# Reading an antibody interface on a COG2929 protein

A lysine projects from a helix of the target, a COG2929 protein from an Anaerolineales bacterium, and faces a cluster of acidic side chains on the starting antibody Fv.

Target: MNEIYHYQGINFEWDAEKDYHNQKKHGVQFRSACDLFFDPFLMTDEDWFVEGERRHHVIGITKNWQIMFVAFVWRGETIRLISARIATNIERKRYERG

Starting antibody: VH: QVQLQESGPGLVAPSQSLSITCTVSGFSLTVFSVNWVRQPPGKGLEWLGMIWEDGTIYYNSALKSRLSISKDNSKSQVFLKMNSLHTDDTARYYCARLDESELDYWGQGTTVTVSS VL: DIVLTQSPASLSASVGETVTITCRASGNIGTNLAWYQQKQGKSPQLLVYYADNLADGVPSRFSGSGSGTQYSLKINSLQPDDFGSYYCQHMDARRITFGGGTKLEIK

This is the structural model for those sequences.
Amino acid sequence: MNEIYHYQGINFEWDAEKDYHNQKKHGVQFRSACDLFFDPFLMTDEDWFVEGERRHHVIGITKNWQIMFVAFVWRGETIRLISARIATNIERKRYERG
Amino acid sequence: QVQLQESGPGLVAPSQSLSITCTVSGFSLTVFSVNWVRQPPGKGLEWLGMIWEDGTIYYNSALKSRLSISKDNSKSQVFLKMNSLHTDDTARYYCARLDESELDYWGQGTTVTVSS
Amino acid sequence: DIVLTQSPASLSASVGETVTITCRASGNIGTNLAWYQQKQGKSPQLLVYYADNLADGVPSRFSGSGSGTQYSLKINSLQPDDFGSYYCQHMDARRITFGGGTKLEIK
Repeated sequence: MNEIYHYQGINFEWDAEKDYHNQKKHGVQFRSACDLFFDPFLMTDEDWFVEGERRHHVIGITKNWQIMFVAFVWRGETIRLISARIATNIERKRYERG
Repeated sequence: QVQLQESGPGLVAPSQSLSITCTVSGFSLTVFSVNWVRQPPGKGLEWLGMIWEDGTIYYNSALKSRLSISKDNSKSQVFLKMNSLHTDDTARYYCARLDESELDYWGQGTTVTVSS
Repeated sequence: DIVLTQSPASLSASVGETVTITCRASGNIGTNLAWYQQKQGKSPQLLVYYADNLADGVPSRFSGSGSGTQYSLKINSLQPDDFGSYYCQHMDARRITFGGGTKLEIK
């Protein structure tokens, strides 16, 4: 069950069951994490390589001044969200220093 | 409710192979990765391998020549095969669901005894 | 490859005591560490993820802490049901690593 969300000229997508799970686990809906990708200070974290697919990890700030950690993959020019959560204290300090 | 259940042969002779089936319910194998873990009697946990939602597979490097993992998404089943068994392969074998970086649900495990 | 070293290998404590179990990583793993409880004859159960987040249904007397290379699991006010083995775990995209385990015996 893929959901598609067009936001500020970018296509985002995700599995609806994963979004529901992410909200129960982290209190974050994927839709609300999308504006992080427009943070000019978006910081990369260690990428994971799953064969055939590079999984990116980023730390950034939303319009509501929340610092978040997001995992995603590229699907062509579409961003597919895998997980999203509020950054840990360590991740926040790295972002704030960087 | 998320559940995983292992089904295996019980007793197997050395040099033979074992096959274990993990049947899952309450989640999709296209959304979550499944991992295999074993535990010899009285010992710790040993990771065997994983199958990601997209079908990518990684194995414990020490065992990779003897292991094969596969799945059938439509049947909600994950399969483990281990060849060339030794008595040291006697263990309880678990499958577990991976959520991000932790194994949040485990099967009850199935005991495999390798003995002549 | 990351190696996880748990200490102590075993310990005994009385009901009502507070205990701490440690896990040390051979390299910086940030907060990517989980803890599991395994009661005798049972499957492991997730206690803590991301170093300090309690899994659903885990009593608040359990707590995780640490970052970088040093991590702890603390159990306040031990109950009889807490005895068993405890494991730490790290993951990257290609492998899962477990600590050697800590056996907790309650007097």

All structures and binding effects here are computed, not measured, and may be mistaken. H: and L: mark the antibody's heavy and light chains; unprefixed residues, such as that lysine, K25, are the target's. Numbering is sequential along each chain. Each step is compared with the baseline, the best design so far.

## H:F32→L + H:S101→T

H:F32, in CDR-H1, rests on H21, while H:S101, in CDR-H3, grazes W48. Can you tell whether this pair damages the interface?

No, predicted binding holds, and the baseline stays. The leucine meets K18 instead and the threonine packs on W48, but CDR-H2 loses hydrogen bonds to the target's backbone. Gains and losses may cancel.

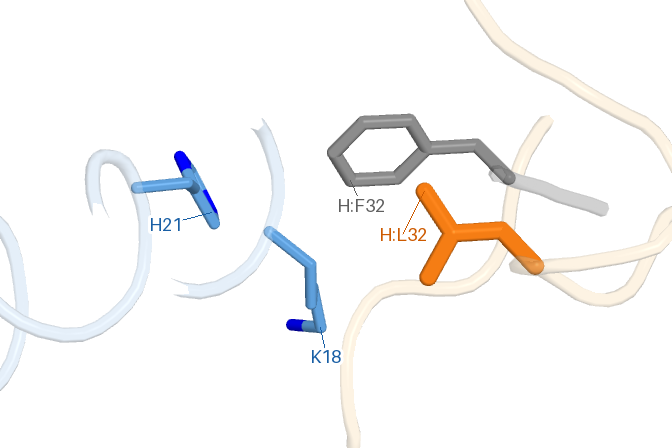
H:F32→L near K18 and H21, with the old side chain gray, the new one orange and target residues blue. Here and below, any dashes link polar atoms that lie close in one sampled model; the text counts only contacts that most of the models share.

## H:E100→D + H:E102→D

Both CDR-H3 glutamates form salt bridges with K25, and H:E100 also reaches H26 and S83. Does shortening them make the antibody less effective?

Yes, it is predicted to bind less well. H:D102 keeps its bridge, but H:D100 only hydrogen-bonds to S83, and the antibody shifts position. Charge is conserved, so reach probably matters.

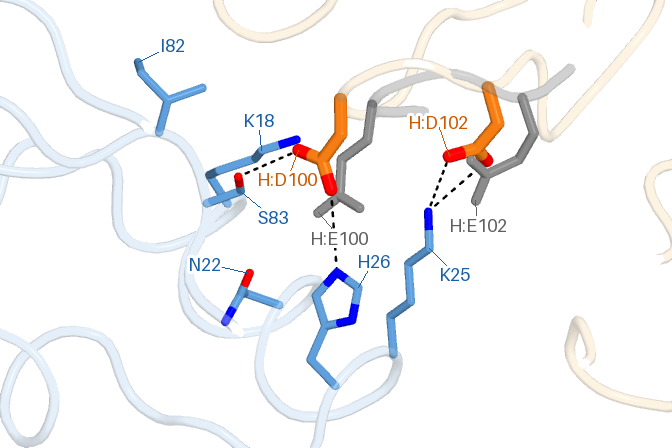
H:E100→D + H:E102→D, with K25, H26 and S83.

## H:S28→G + L:T31→V

H:S28 brushes E17, and L:T31, in CDR-L1, lies against T88. Is the interaction likely to be reinforced?

Yes, likely reinforced, and this becomes the baseline. Both new residues touch the target only lightly. Elsewhere, H:V31 gains a backbone hydrogen bond to K18, and H:D54 leaves the like-charged E53 to pair with R54, although H:W52 loses packing. The benefit may be indirect.

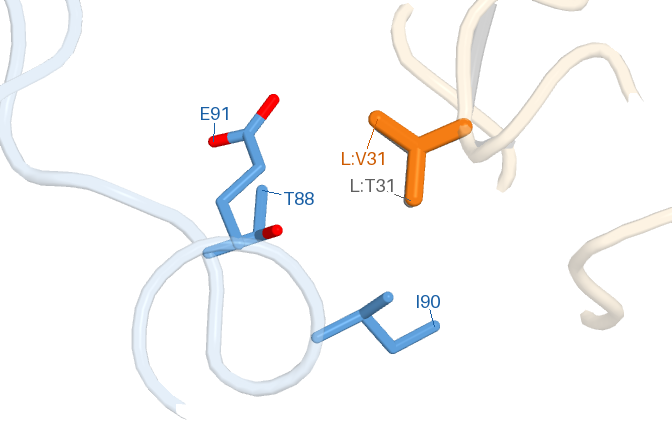
L:T31→V beside T88, I90 and E91.

## L:N53→F + L:D92→N

L:N53, in CDR-L2, has no lasting contact, and L:D92, in CDR-L3, skims W48. Do these mutations impair binding?

No, modelled binding improves, and both carry forward. The phenylalanine covers T88 and the asparagine meets V50, while neighboring contacts rearrange. Burying more surface could explain the gain, though neither mutation is tested alone.

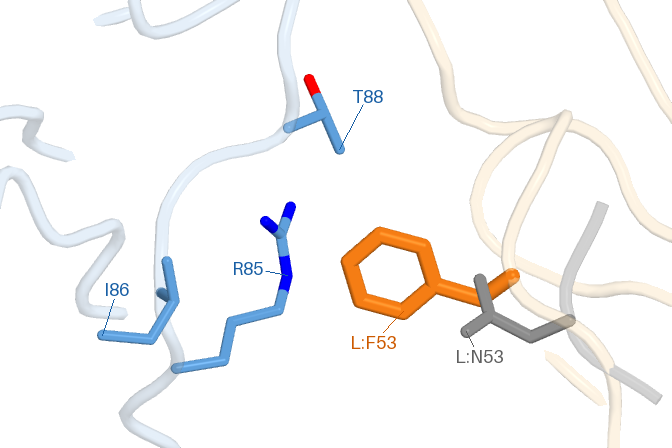
L:N53→F with R85, I86 and T88.

## H:R97→Q + L:I29→K

H:R97 just reaches H21, and L:I29 has no steady partner on the target. Would you expect this pair to damage the interface?

Yes, binding likely suffers. The glutamine loses touch, and the lysine only brushes D47. Salt bridges reshuffle, with H:E100 losing K25. The original residues may support their loops from within.

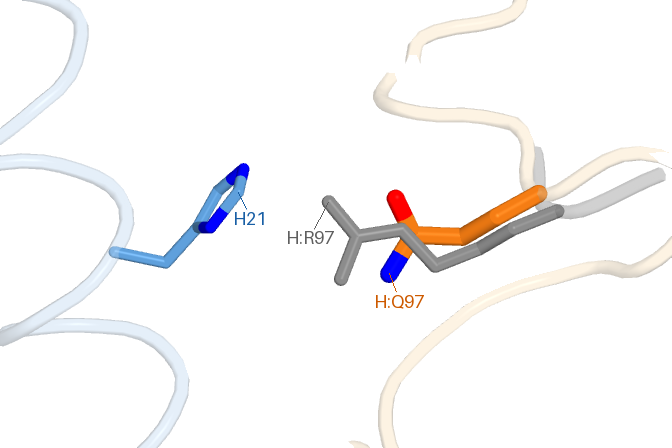
H:R97→Q near H21.

## H:D54→G + L:N92→D

H:D54, in CDR-H2, now only grazes R54, while L:N92 sits against V50. Is the antibody less effective with a glycine and the original aspartate?

No, it is predicted to bind more effectively, giving a new baseline. The glycine's backbone hydrogen-bonds to E51, and H:W52 settles on V50 and E51. L:D92 returns to skimming W48. Removing an acid plausibly lets CDR-H2 approach the acidic E51 loop.

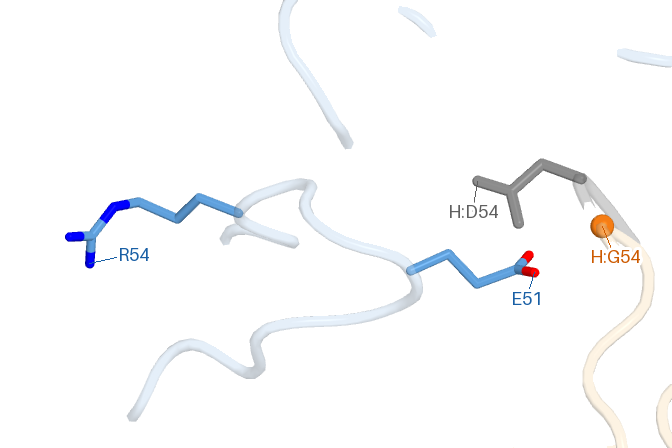
H:D54→G with E51 and R54.

## H:V31→L + L:M91→Q

H:V31 leans on E17 and bonds through its backbone to K18; L:M91 lies on W48. Are these mutations likely to strengthen the interaction?

No, it is likely left as is, and neither is kept. The leucine adds packing on K18, and the glutamine still covers W48. Both may be neutral, or a gain may offset a loss.

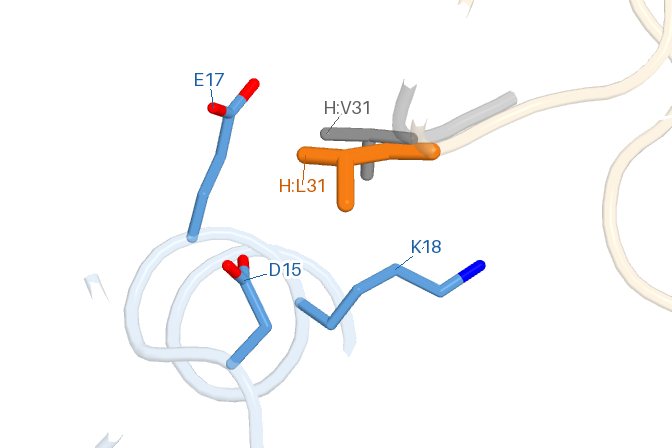
H:V31→L with D15, E17 and K18.

## H:G28→V + H:E102→F

H:G28 is in light contact with E17, and H:E102 pairs with K25. Does making both hydrophobic impair binding?

Yes, in the prediction it does. The valine still only brushes E17. The phenylalanine packs on K25 but cannot answer its charge, and H:E100 loses its bridge too. Packing seems a poor substitute for charge pairing here.

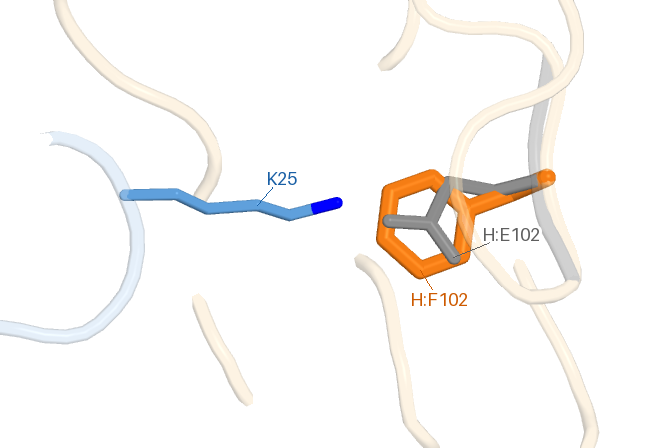
H:E102→F beside K25.

## H:G54→S + H:T56→S

Both residues hydrogen-bond to E51, H:G54 through its backbone and H:T56 through backbone and side chain. Can you say whether two serines damage the interface?

Yes, binding is expected to weaken. H:S56 still packs on E51 and H:S54 grazes it, but their hydrogen bonds disappear, along with that of H:G55. The turn probably loses the shape that aims these donors at the carboxylate.

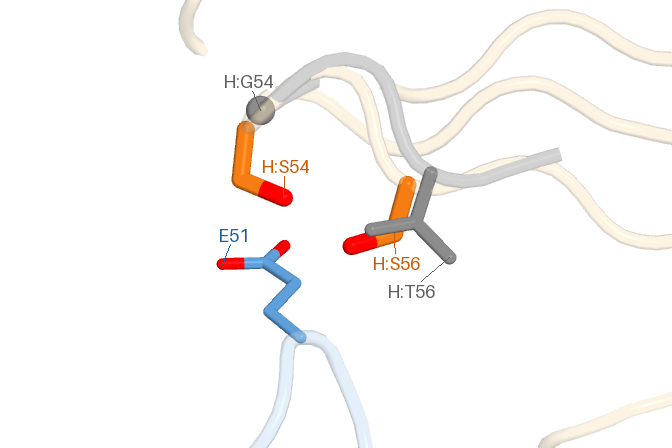
H:G54→S + H:T56→S around E51.

## H:V31→L + L:D52→E

H:V31 still contacts E17 and K18, while L:D52, in CDR-L2, hardly reaches T88 and N89. Does lengthening both make binding less effective?

No, computed binding is stronger, and the baseline takes both. The leucine again packs on K18. The glutamate lies against T88 and N89 and hydrogen-bonds to the N89 backbone. Its extra reach is a plausible cause, since the leucine brought no net gain with its earlier partner.

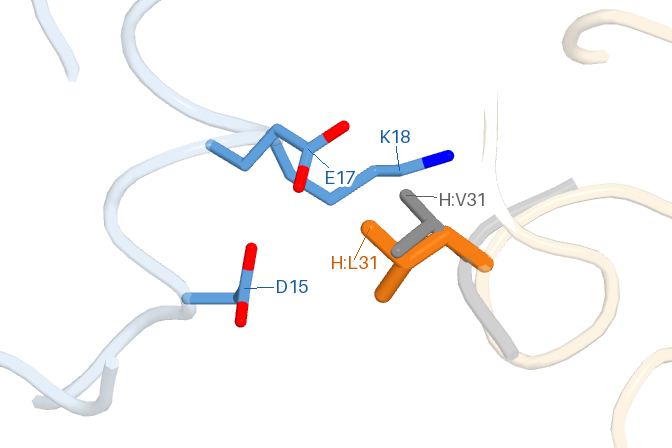
H:V31→L facing D15, E17 and K18.

## H:F32→N + L:V31→K

H:F32 covers H21, and L:V31 sits on T88 and E91. Are polar replacements likely to reinforce the interaction?

No, they likely undermine it. The asparagine merely brushes K18, and H:L31 loses its packing. The lysine bridges to D45 and meets F69 and E91, but approaches the positive R85. Lost packing and repulsion may outweigh the new bridge.

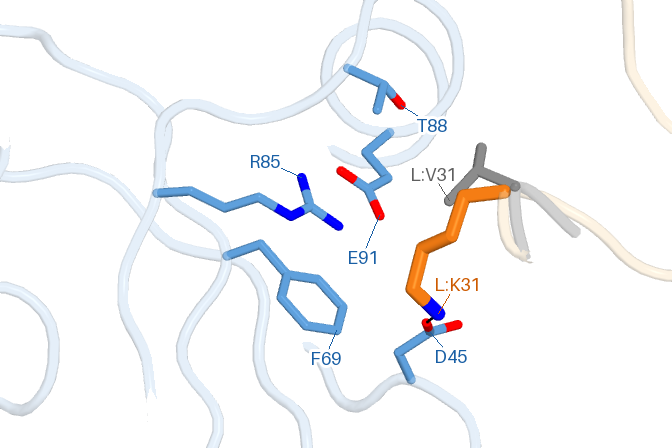
L:V31→K among D45, F69, R85, T88 and E91.

## H:G54→T + H:E100→A

H:G54 bonds to E51, and H:E100 engages K25, H26 and S83. Is binding impaired by these mutations?

Yes, the predicted loss is large. The alanine gives up all those partners and only skims W48. The threonine loses the E51 bond as CDR-H2 rearranges. Two separate polar anchors are disturbed together, which probably explains the size of the drop.

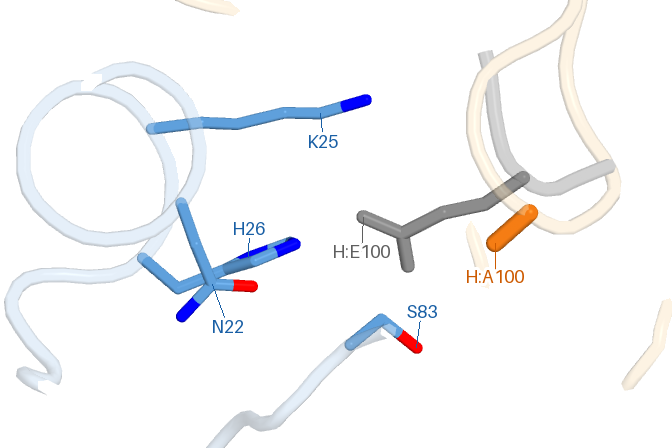
H:E100→A with N22, K25, H26 and S83.

## H:W52→V + L:M91→L

H:W52 spans V50 and E51, and L:M91 rests on W48. Would you say this pair damages the interface?

Yes, binding likely suffers. The leucine keeps W48, but the valine no longer reaches V50, and H:G55 loses its bond to E51. A large ring may both cover the target and brace the turn.

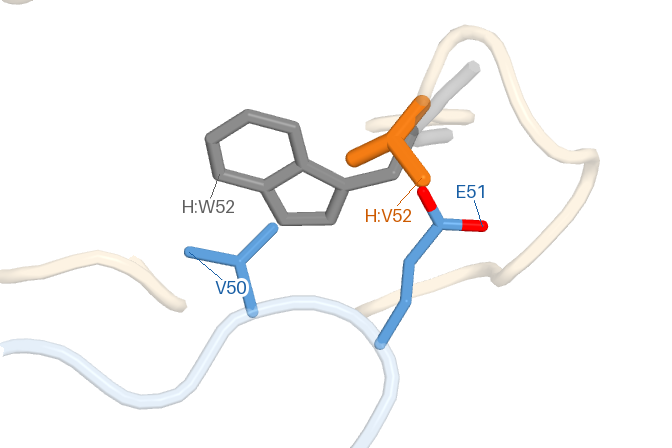
H:W52→V beside V50 and E51.

## H:T56→L + L:Y50→R

H:T56 hydrogen-bonds to E51, and L:Y50, in CDR-L2, lies against R85. Do these mutations leave the antibody less effective?

Yes, weaker binding is predicted. The leucine keeps the backbone bond but has no hydroxyl to offer E51. The arginine still packs on R85, now setting one positive charge beside another. Either could be costly.

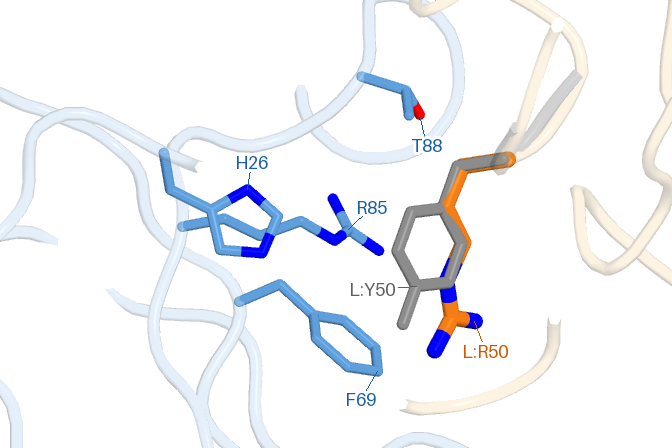
L:Y50→R with H26, F69, R85 and T88.

## L:M91→K + L:A93→S

Both CDR-L3 residues pack against W48. Is this pair likely to reinforce the interaction?

No, it is likely undermined. The serine stays on W48, while the lysine scarcely touches it. Since glutamine was tolerated at this position alongside H:V31→L, the trouble may be charge or lost packing more than polarity.

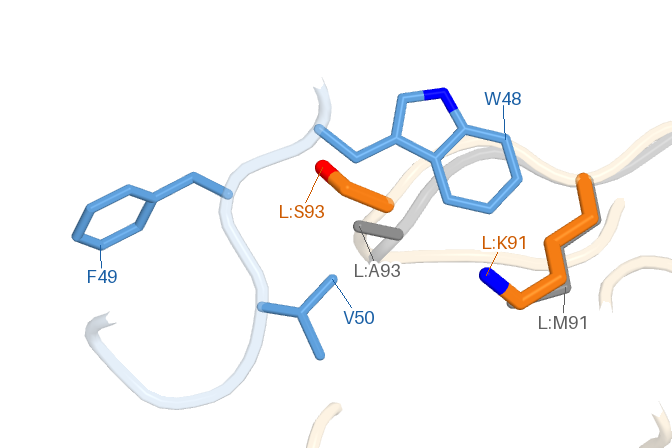
L:M91→K + L:A93→S with W48, F49 and V50.

## H:W52→Y + L:Y49→F

H:W52 covers V50 and E51, and the framework residue L:Y49 flanks K25. Does exchanging these rings impair binding?

No, modelled binding is left intact, and the baseline stands. Both replacements keep the same partners, suggesting that a broad aromatic face matters more than the particular ring.

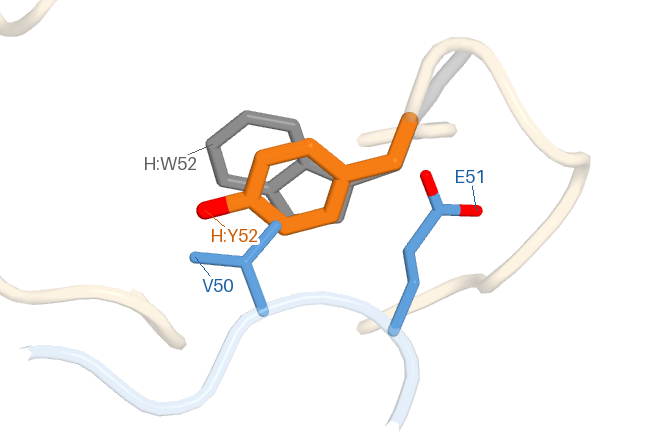
H:W52→Y against V50 and E51.

## H:G54→K + L:Y50→H

H:G54 offers its backbone to E51, and L:Y50 packs on R85. Can you tell whether this pair damages the interface?

No, binding likely holds, with no change of baseline. The lysine keeps the backbone bond and bridges to E53, though it nears the positive R75. The histidine stays on R85. So glycine seems dispensable when the E51 bond survives.

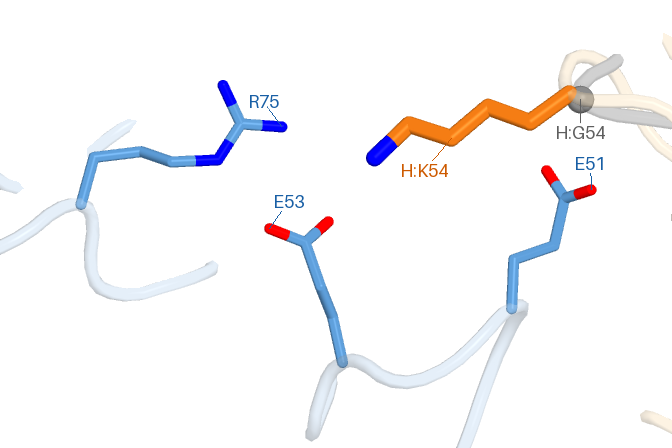
H:G54→K among E51, E53 and R75.

## H:L31→V + L:Y49→H

H:L31 packs on E17 and K18 and bonds to K18 through its backbone; L:Y49 rests on K25. Do smaller side chains make the antibody less effective?

Yes, according to the prediction. The valine keeps the packing but loses the hydrogen bond, and the histidine only grazes K25 and H26. Valine made that bond in earlier designs, so the loss may reflect a looser fit overall.

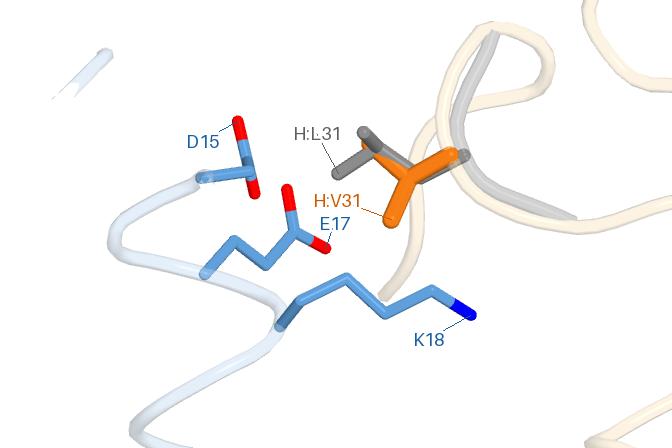
H:L31→V with D15, E17 and K18.

## What the target wants

The best design carries H:S28→G + H:V31→L + H:D54→G + L:T31→V + L:D52→E + L:N53→F. It is predicted to bind far better than the start, with a confidently modelled interface.

Final antibody: VH: QVQLQESGPGLVAPSQSLSITCTVSGFGLTLFSVNWVRQPPGKGLEWLGMIWEGGTIYYNSALKSRLSISKDNSKSQVFLKMNSLHTDDTARYYCARLDESELDYWGQGTTVTVSS VL: DIVLTQSPASLSASVGETVTITCRASGNIGVNLAWYQQKQGKSPQLLVYYAEFLADGVPSRFSGSGSGTQYSLKINSLQPDDFGSYYCQHMDARRITFGGGTKLEIK

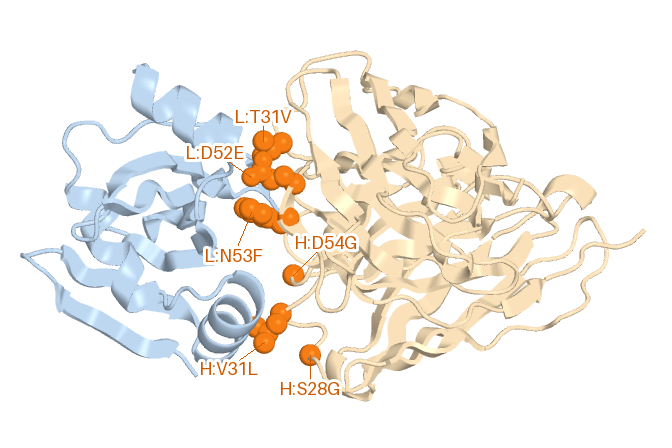
The final complex, with the target pale blue, the antibody pale orange and side chains that differ from the start as orange spheres.

Because mutations came in pairs, preferences at single positions are inferences. Around K25, the predictions favor acids at H:D99, H:E100 and H:E102, with H:E100 long enough to reach H26, and a tyrosine or phenylalanine at L:49. At E51 they favor a CDR-H2 turn that donates backbone hydrogen bonds, with glycine or lysine at H:54, threonine at H:56 and an aromatic at H:52.

Around T88 and N89, the favored set is L:V31, L:E52 and L:F53. H:L31 and H:F32 cover the helix bearing E17, K18 and H21, a ring at L:50 suits R85, and an uncharged side chain at L:91 suits W48.

The predictions argue against shortening or removing the CDR-H3 acids, breaking the hydrogen bonds to E51, shrinking the rings at H:52 and L:49, and placing positive charge near R85 or at L:91.